The starting design was a nanobody of 124 residues, directed at a target annotated as a twin-arginine translocation pathway signal protein. It sat against a largely helical, acidic surface, holding on mainly through its CDR1 and CDR3 loops. The poses and binding effects described here all came from computed structures, and none was measured.

Target: MTNQITRRTILAAAPALACGPSVSMAAPHDPLPAWFEEWKKLQHGVDNEDLEYEDCAATLLDLEEKICTTPPATRLGAIAQLEYAMDDFGDYLFGNIWKDHDRKLFANLLTGLKAGV

Starting nanobody: QVQLVESGGGLVQAGGSLTLSCVASGRNFYPKFMGWFRQAPGKEREFVAAIAWSSGITNYADSVKGRFTISRDDAKNTVYLQMNSLKPEETAVYYCAALVSYKSVSNPSNYLYWGQGTQVTVSS

Folding the sequences together gives this model.
Amino acid sequence: MTNQITRRTILAAAPALACGPSVSMAAPHDPLPAWFEEWKKLQHGVDNEDLEYEDCAATLLDLEEKICTTPPATRLGAIAQLEYAMDDFGDYLFGNIWKDHDRKLFANLLTGLKAGV
Amino acid sequence: QVQLVESGGGLVQAGGSLTLSCVASGRNFYPKFMGWFRQAPGKEREFVAAIAWSSGITNYADSVKGRFTISRDDAKNTVYLQMNSLKPEETAVYYCAALVSYKSVSNPSNYLYWGQGTQVTVSS
């Protein structure tokens, strides 16, 4: 019995083009915001079956490794790492503490960081 | 093309044991989890067990905890399900599946790749 796989090959524009000089605080060698945006696009495309996993797998692994192991150089880079962790594996990091306080705490922290506090 | 192939199914008496195997093949395949599901006639596919590929951390449906063991052999790209103390109600087609993201391991809709299934029949 053959599994049915919907295949779509997408030549997506690189997120690096979307992360141009407008990210001024990340400009001095902080690639984390751009890496997170690319990861998000690819992973959500795979999850929605808009992209084929086999076409994205090596790139996804590379992005995941770099995002997890590169110290941020800017506040925006740190924000991107935290957003990545919550998006990718938040269900495995959180939900183990009474009243979901772990998820709430990190969501509040992220809100404060984005607001500049 | 990624393929998952189950083997090891068959007929076993209640209280008996059986080991299922699932071999993964194909390029660019890096699952976050491998899982086993089962589907009895007229029922929906249900979660049995999953293993996180990198860490080896396991998750089991409550109905099989303590009787079933999921394991892996990374060198062979193979996942195993050791089933002990089998019950007649565990008669089903057993499916191997792969999850390539950190989503709930118990939700079959999260898995992108599925094997063809192997029949397990537990006689009373």

Numbering is sequential along each chain, rather than by an antibody scheme. In CDR1, the binder's N28 and Y30 lay along the target's Y53 to L61 stretch, while K32 reached target E64. In CDR3, Y102 rested on target D88, F89 and Y92, K103 paired with target D47, and Y113 met target Y53 and E54. Each mutant was compared with the reference, meaning the best design up to that point.

## Mutant 1

The first mutant changed Y to L at position 102 and Y to M at position 113, the tyrosines lying against target D88, F89 and Y92 and against target Y53 and E54, respectively. The pair was likely a large setback for predicted binding. No reliable pose emerged, and neither lost ring could be blamed alone.

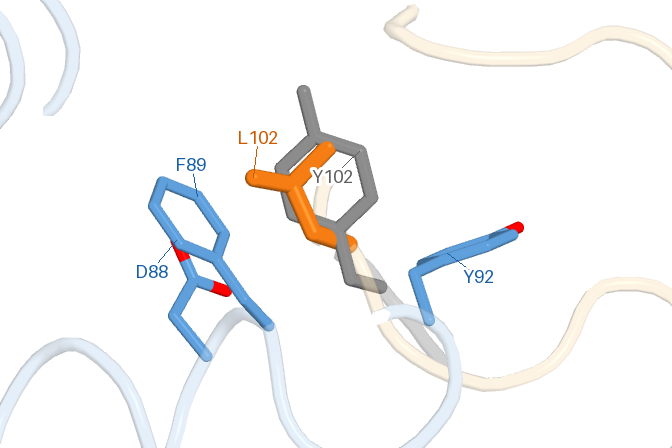
Y to L at position 102 beside target D88, F89 and Y92, with the old side chain gray, the new one orange and target residues blue. Here and below, any dashes link polar atoms that lie close in one sampled model; the text counts only contacts that most of the models share.

## Mutant 2

Next came Y to T at position 30, V to T at position 100 and Y to F at position 102. Y30 had touched target A57 and L61, V100 target Y53, and Y102 the patch around target F89. These edits weakened predicted binding. T100 still met Y53, but T30 lost A57 and L61, and F102 lost Y92. Thinner packing may have outweighed the gains, which included a salt bridge from binder R27 to target D55.

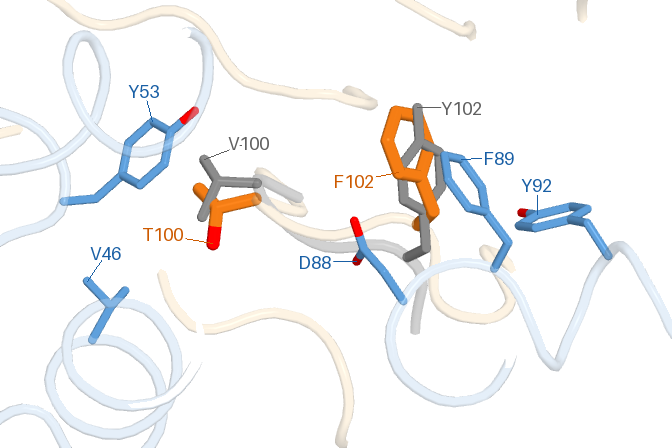
Y to F at position 102 and V to T at position 100, with target V46, Y53, D88, F89 and Y92.

## Mutant 3

The edit was F to V at position 33, where the ring had leaned on target Y92. Basically, it pushed predicted binding downward. Valine still reached Y92, though probably with less surface, and binder K103 lost its backbone hydrogen bond to that residue.

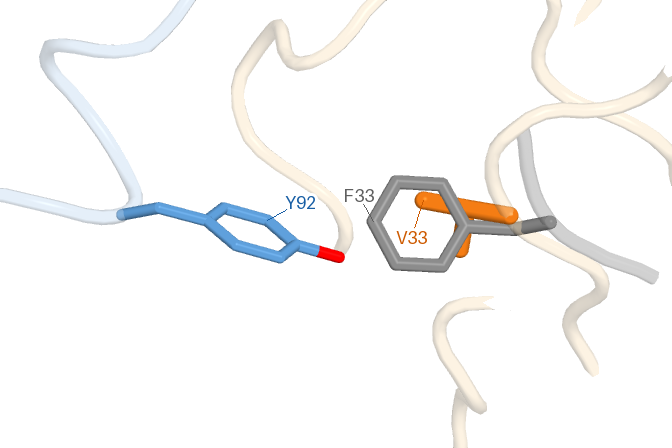
F to V at position 33, beside target Y92.

## Mutant 4

This mutant combined K to Y at position 32, Y to N at position 102 and Y to F at position 113. K32 had formed a salt bridge with target E64, while the tyrosines had covered the target's F89 and Y53 patches. Against the reference, it ranked far lower for predicted binding. Its pose was uncertain, perhaps because a charge, a ring and a hydroxyl all went at once.

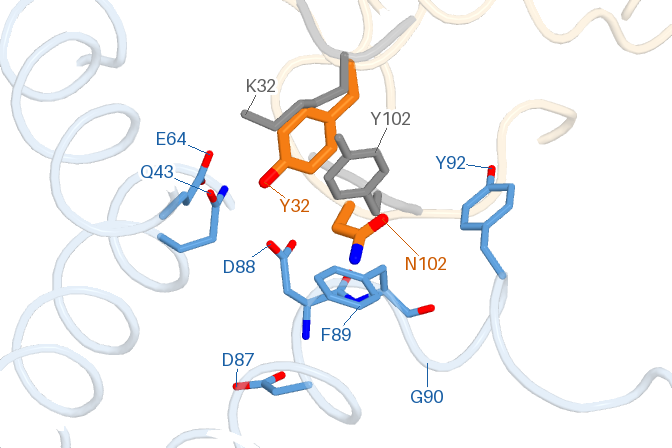
Y to N at position 102 and K to Y at position 32, laid onto the earlier design's pose near target E64, D88, F89 and Y92.

## Mutant 5

The same tyrosines, neighbors of target F89 and Y53, changed again: Y to K at position 102 and Y to H at position 113. The computed result was a large setback. Without a dependable pose, there was no evidence that lysine found a partner among the nearby acids.

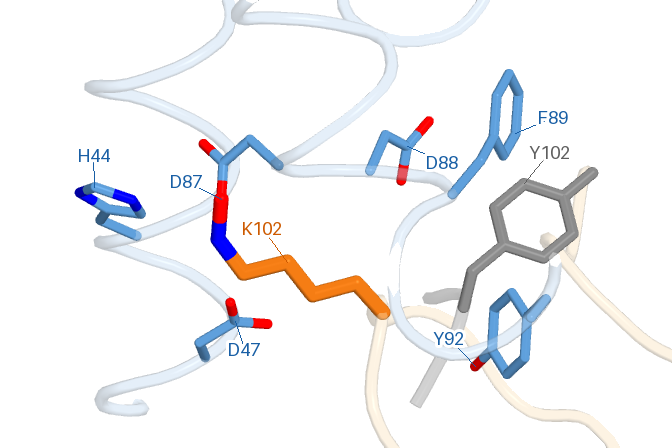
Y to K at position 102, with target residues including D87, D88, F89 and Y92.

## Mutant 6

Y to L at position 30 replaced a side chain lying on target A57 and L61, whose backbone bonded to target Y53. The edit weakened modelled binding. Leucine kept all those contacts, and although binder Y113 stopped resting on target E54, other contacts appeared. They offered no clear explanation.

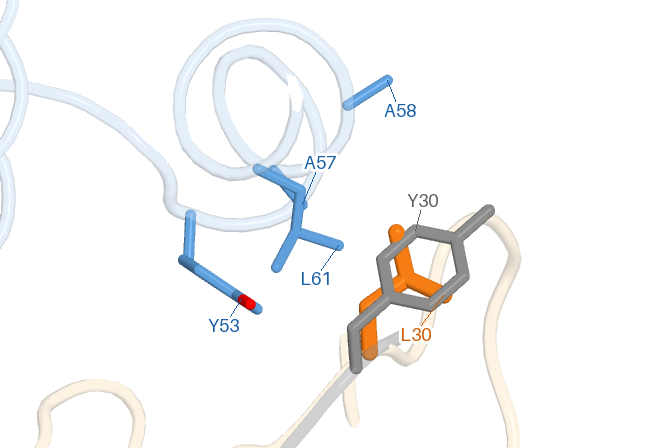
Y to L at position 30, with target Y53, A57, A58 and L61.

## Mutant 7

Here the edits were V to N at position 100 and Y to H at position 113. Both old residues had touched target Y53, and Y113 had also lain against and hydrogen-bonded to target E54. Together they pushed predicted binding down. Both replacements still met Y53, and histidine kept the bond to E54 but not the packing. More polar side chains may have covered this patch less well.

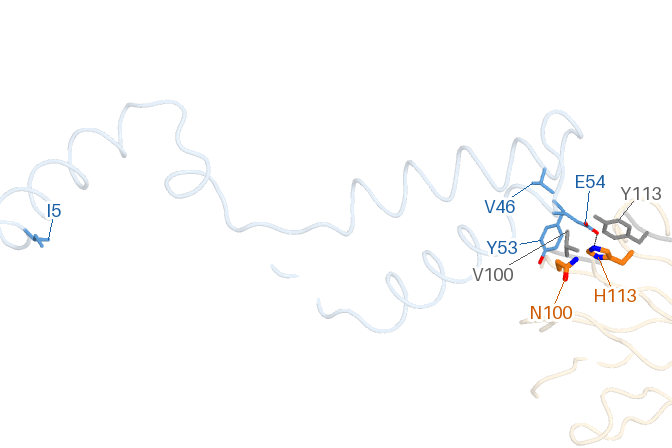
Y to H at position 113 and V to N at position 100, with target V46, Y53 and E54.

## Mutant 8

F to N at position 33 revisited the ring beside target Y92. This mutant ranked below the reference for predicted binding. Asparagine traded packing for a hydrogen bond to Y92. Taken with the valine result, that suggested a preference for a broad hydrophobic face.

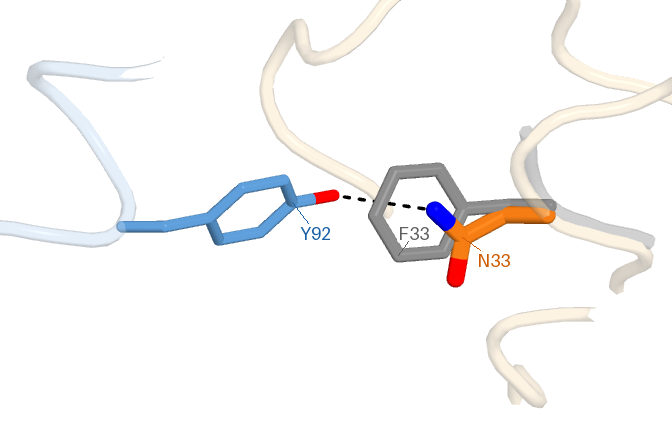
F to N at position 33, beside target Y92.

## Mutant 9

Y to R at position 102 changed only the residue spanning target D88, F89 and Y92. It was a setback in the predictions. Arginine kept D88 and F89 and formed a salt bridge with D88, but lost Y92. Matching the charge apparently did not repay the loss of the ring.

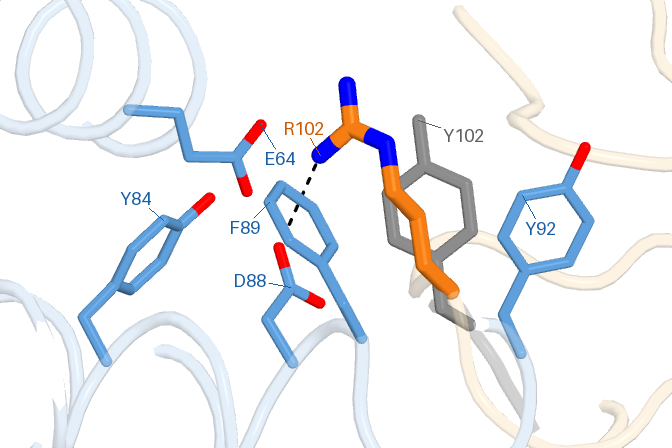
Y to R at position 102, with target E64, Y84, D88, F89 and Y92.

## Mutant 10

V to Y at position 100 and Y to M at position 113 altered two neighbors of target Y53. The pair greatly weakened predicted binding. No trustworthy pose was found, so added bulk at 100 could not be separated from the loss of the ring and its bond to target E54 at 113.

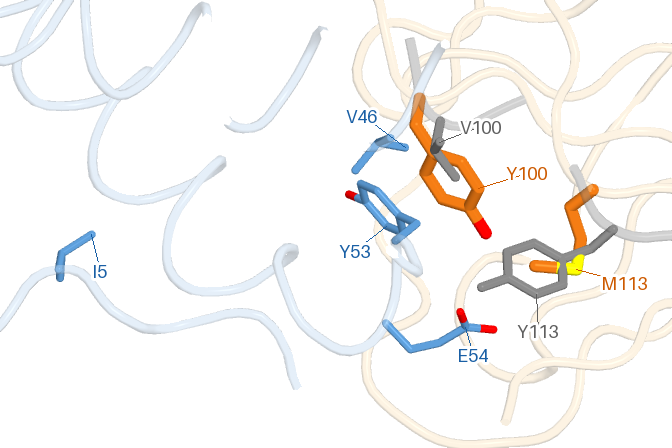
Y to M at position 113 and V to Y at position 100, with target V46, Y53 and E54.

## Mutant 11

V to F at position 105 enlarged a CDR3 residue that had only grazed target Y92. Basically, this pushed predicted binding upward. F105 settled against Y92 and made a backbone hydrogen bond to it, the larger side chain probably filling space that valine could not. This mutant became the reference.

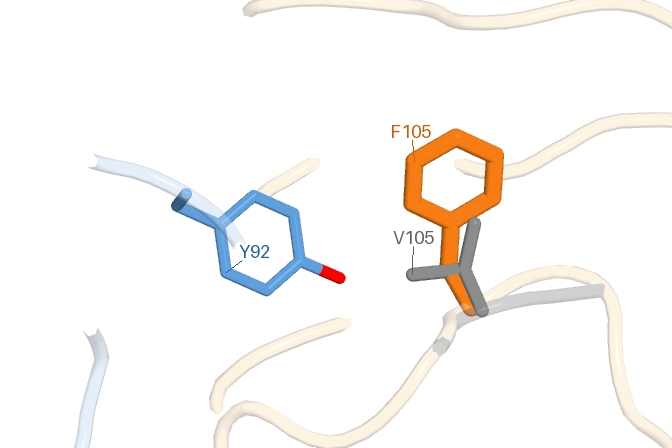
V to F at position 105, beside target Y92.

## Mutant 12

In CDR1 came N to K at position 28 and K to R at position 32. N28 had nestled against target E54 and bonded to its backbone, and K32 had paired with target E64. Beside the reference, the mutant ranked far lower for predicted binding. R32 kept the salt bridge, but K28 merely brushed the target, and binder V2 lost its packing against E54. That pointed to position 28, though it was never edited alone.

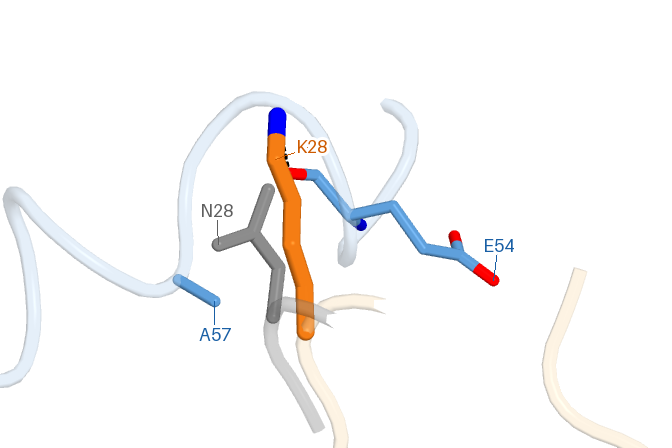
N to K at position 28, with target E54 and A57.

## Mutant 13

The edits were S to D at position 104, which had scarcely reached target Y92, and Y to R at position 113, which had met target Y53 and E54. The pair was likely an improvement in predicted binding. R113 formed salt bridges with target E52 and E54, while D104 stayed peripheral and F105 lost its backbone bond. A positive charge between acids was the plausible cause, although it was not isolated. Both edits entered the reference.

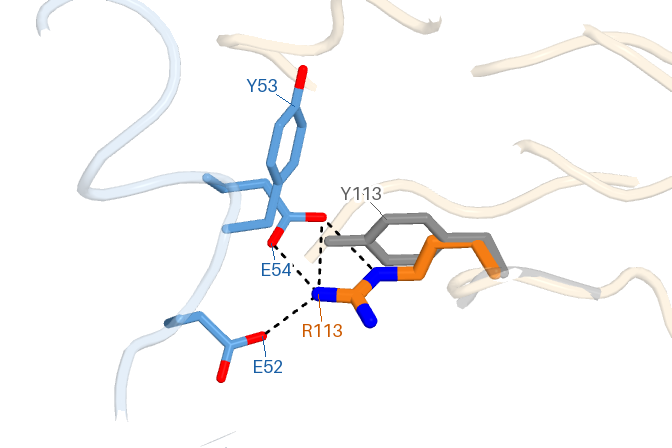
Y to R at position 113, with the old binder laid onto the new pose beside target E52, Y53 and E54.

## Mutant 14

This mutant carried S to F at position 54, V to F at position 100 and S to N at position 101. Binder S54, in CDR2, had no stable contact, V100 touched target Y53, and S101 skimmed target Q43 and D47. The edits strengthened predicted binding. F100 kept Y53 and added a backbone bond to Q43, N101 hydrogen-bonded to D47, and F54 just reached target L61. Binder L112 gained target V46 and E49, while K103 gave up its D47 salt bridge and bonded to the backbone of target D87. A closer CDR3 fit seemed likely, with no single edit provably responsible. All three were carried forward.

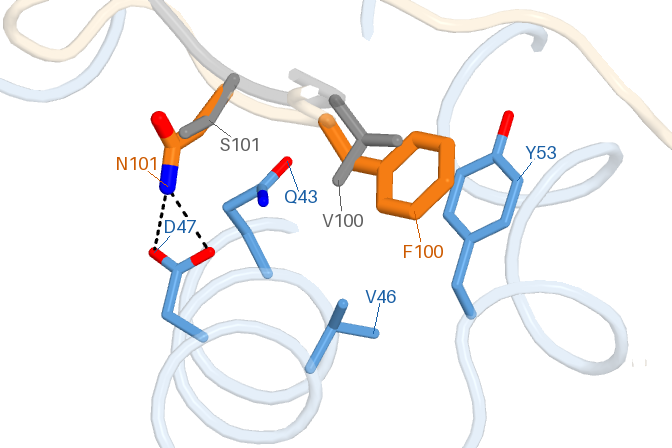
V to F at position 100 and S to N at position 101, with target Q43, V46, D47 and Y53.

## Mutant 15

Y to S at position 102 shrank the residue covering target D88, F89 and Y92. It pushed predicted binding sharply downward. Serine kept those neighbors and even hydrogen-bonded to D88, so the contacts alone did not explain the drop. Presumably it buried much less surface.

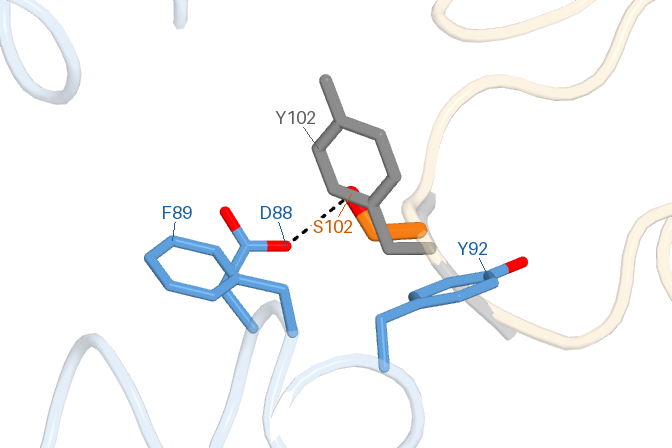
Y to S at position 102, with target D88, F89 and Y92.

## Mutant 16

F to I at position 100 came with D to V at position 104. F100 had engaged target Q43 and Y53, while D104 had hardly touched target Y92. The mutant ranked below the reference for predicted binding. I100 met target V46 and Y53 but lost the Q43 bond, and V104 remained marginal. Binder L112 also left target V46 and E49, suggesting a looser CDR3 despite some contacts regained elsewhere.

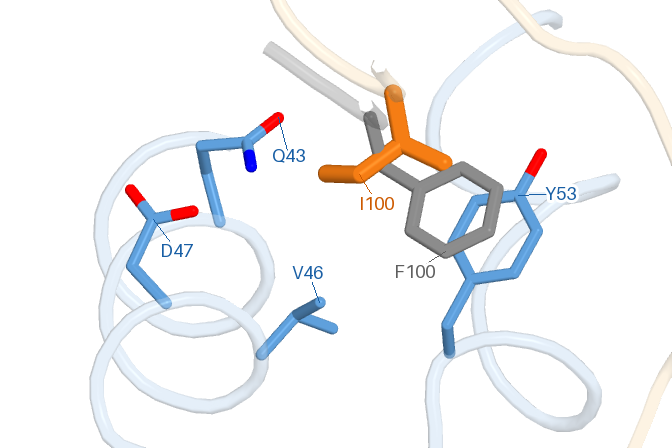
F to I at position 100, with target Q43, V46, D47 and Y53.

## Mutant 17

Y to D at position 102 put an acid where the ring had met target D88, F89 and Y92. This was a large predicted setback. Aspartate lost F89 and Y92 and sat near target E64 and D88, probably adding charge repulsion to the loss of packing.

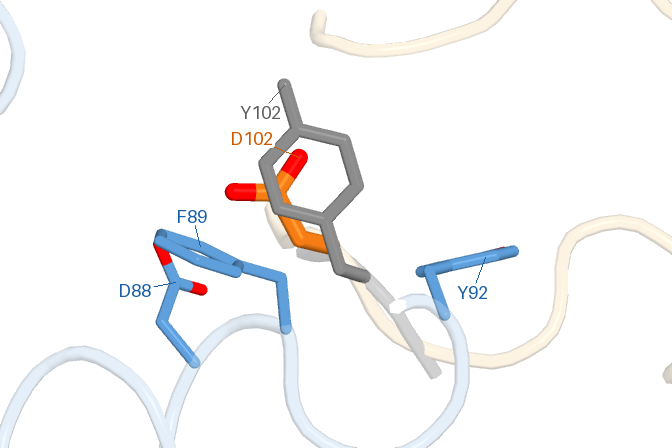
Y to D at position 102, with target D88, F89 and Y92.

## What the target favored

The best design was mutant 14, which ranked far above the start for predicted binding and had a confidently modelled interface. It carried F54, F100, N101, D104, F105 and R113.

Its sequence: QVQLVESGGGLVQAGGSLTLSCVASGRNFYPKFMGWFRQAPGKEREFVAAIAWFSGITNYADSVKGRFTISRDDAKNTVYLQMNSLKPEETAVYYCAALFNYKDFSNPSNYLRWGQGTQVTVSS

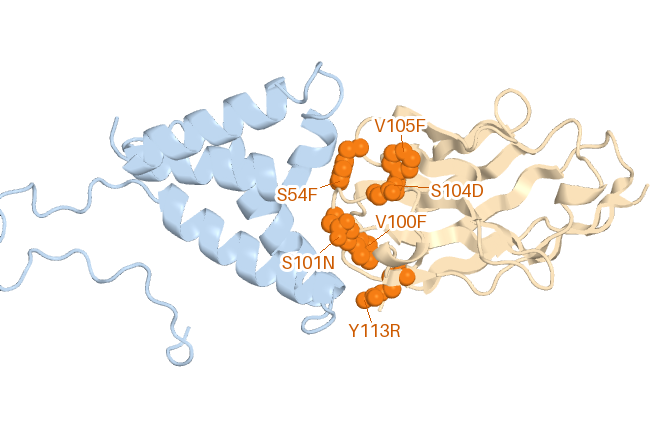
The whole final complex, with the target pale blue, the binder pale orange and side chains that differ from the start as orange spheres.

The predictions favored aromatic side chains around target F89 and Y92: tyrosine at binder position 102 and phenylalanine at 33 and 105. They also favored keeping Y30 near target L61. Toward target Q43, D47 and Y53, they preferred F100 and N101, though these arrived together. The acidic edges appeared to suit positive charge, with R113 at target E52 and E54 and K32 at target E64, while N28 held the backbone of E54. Binder F54 and D104 showed little direct role.

The changes to avoid, by these predictions, were smaller or polar residues at 33, shrinking 30, the pairing of K28 with R32 and, above all, replacing Y102. Every mutant lacking that tyrosine fared worse, even when its replacement gained a hydrogen bond or a salt bridge.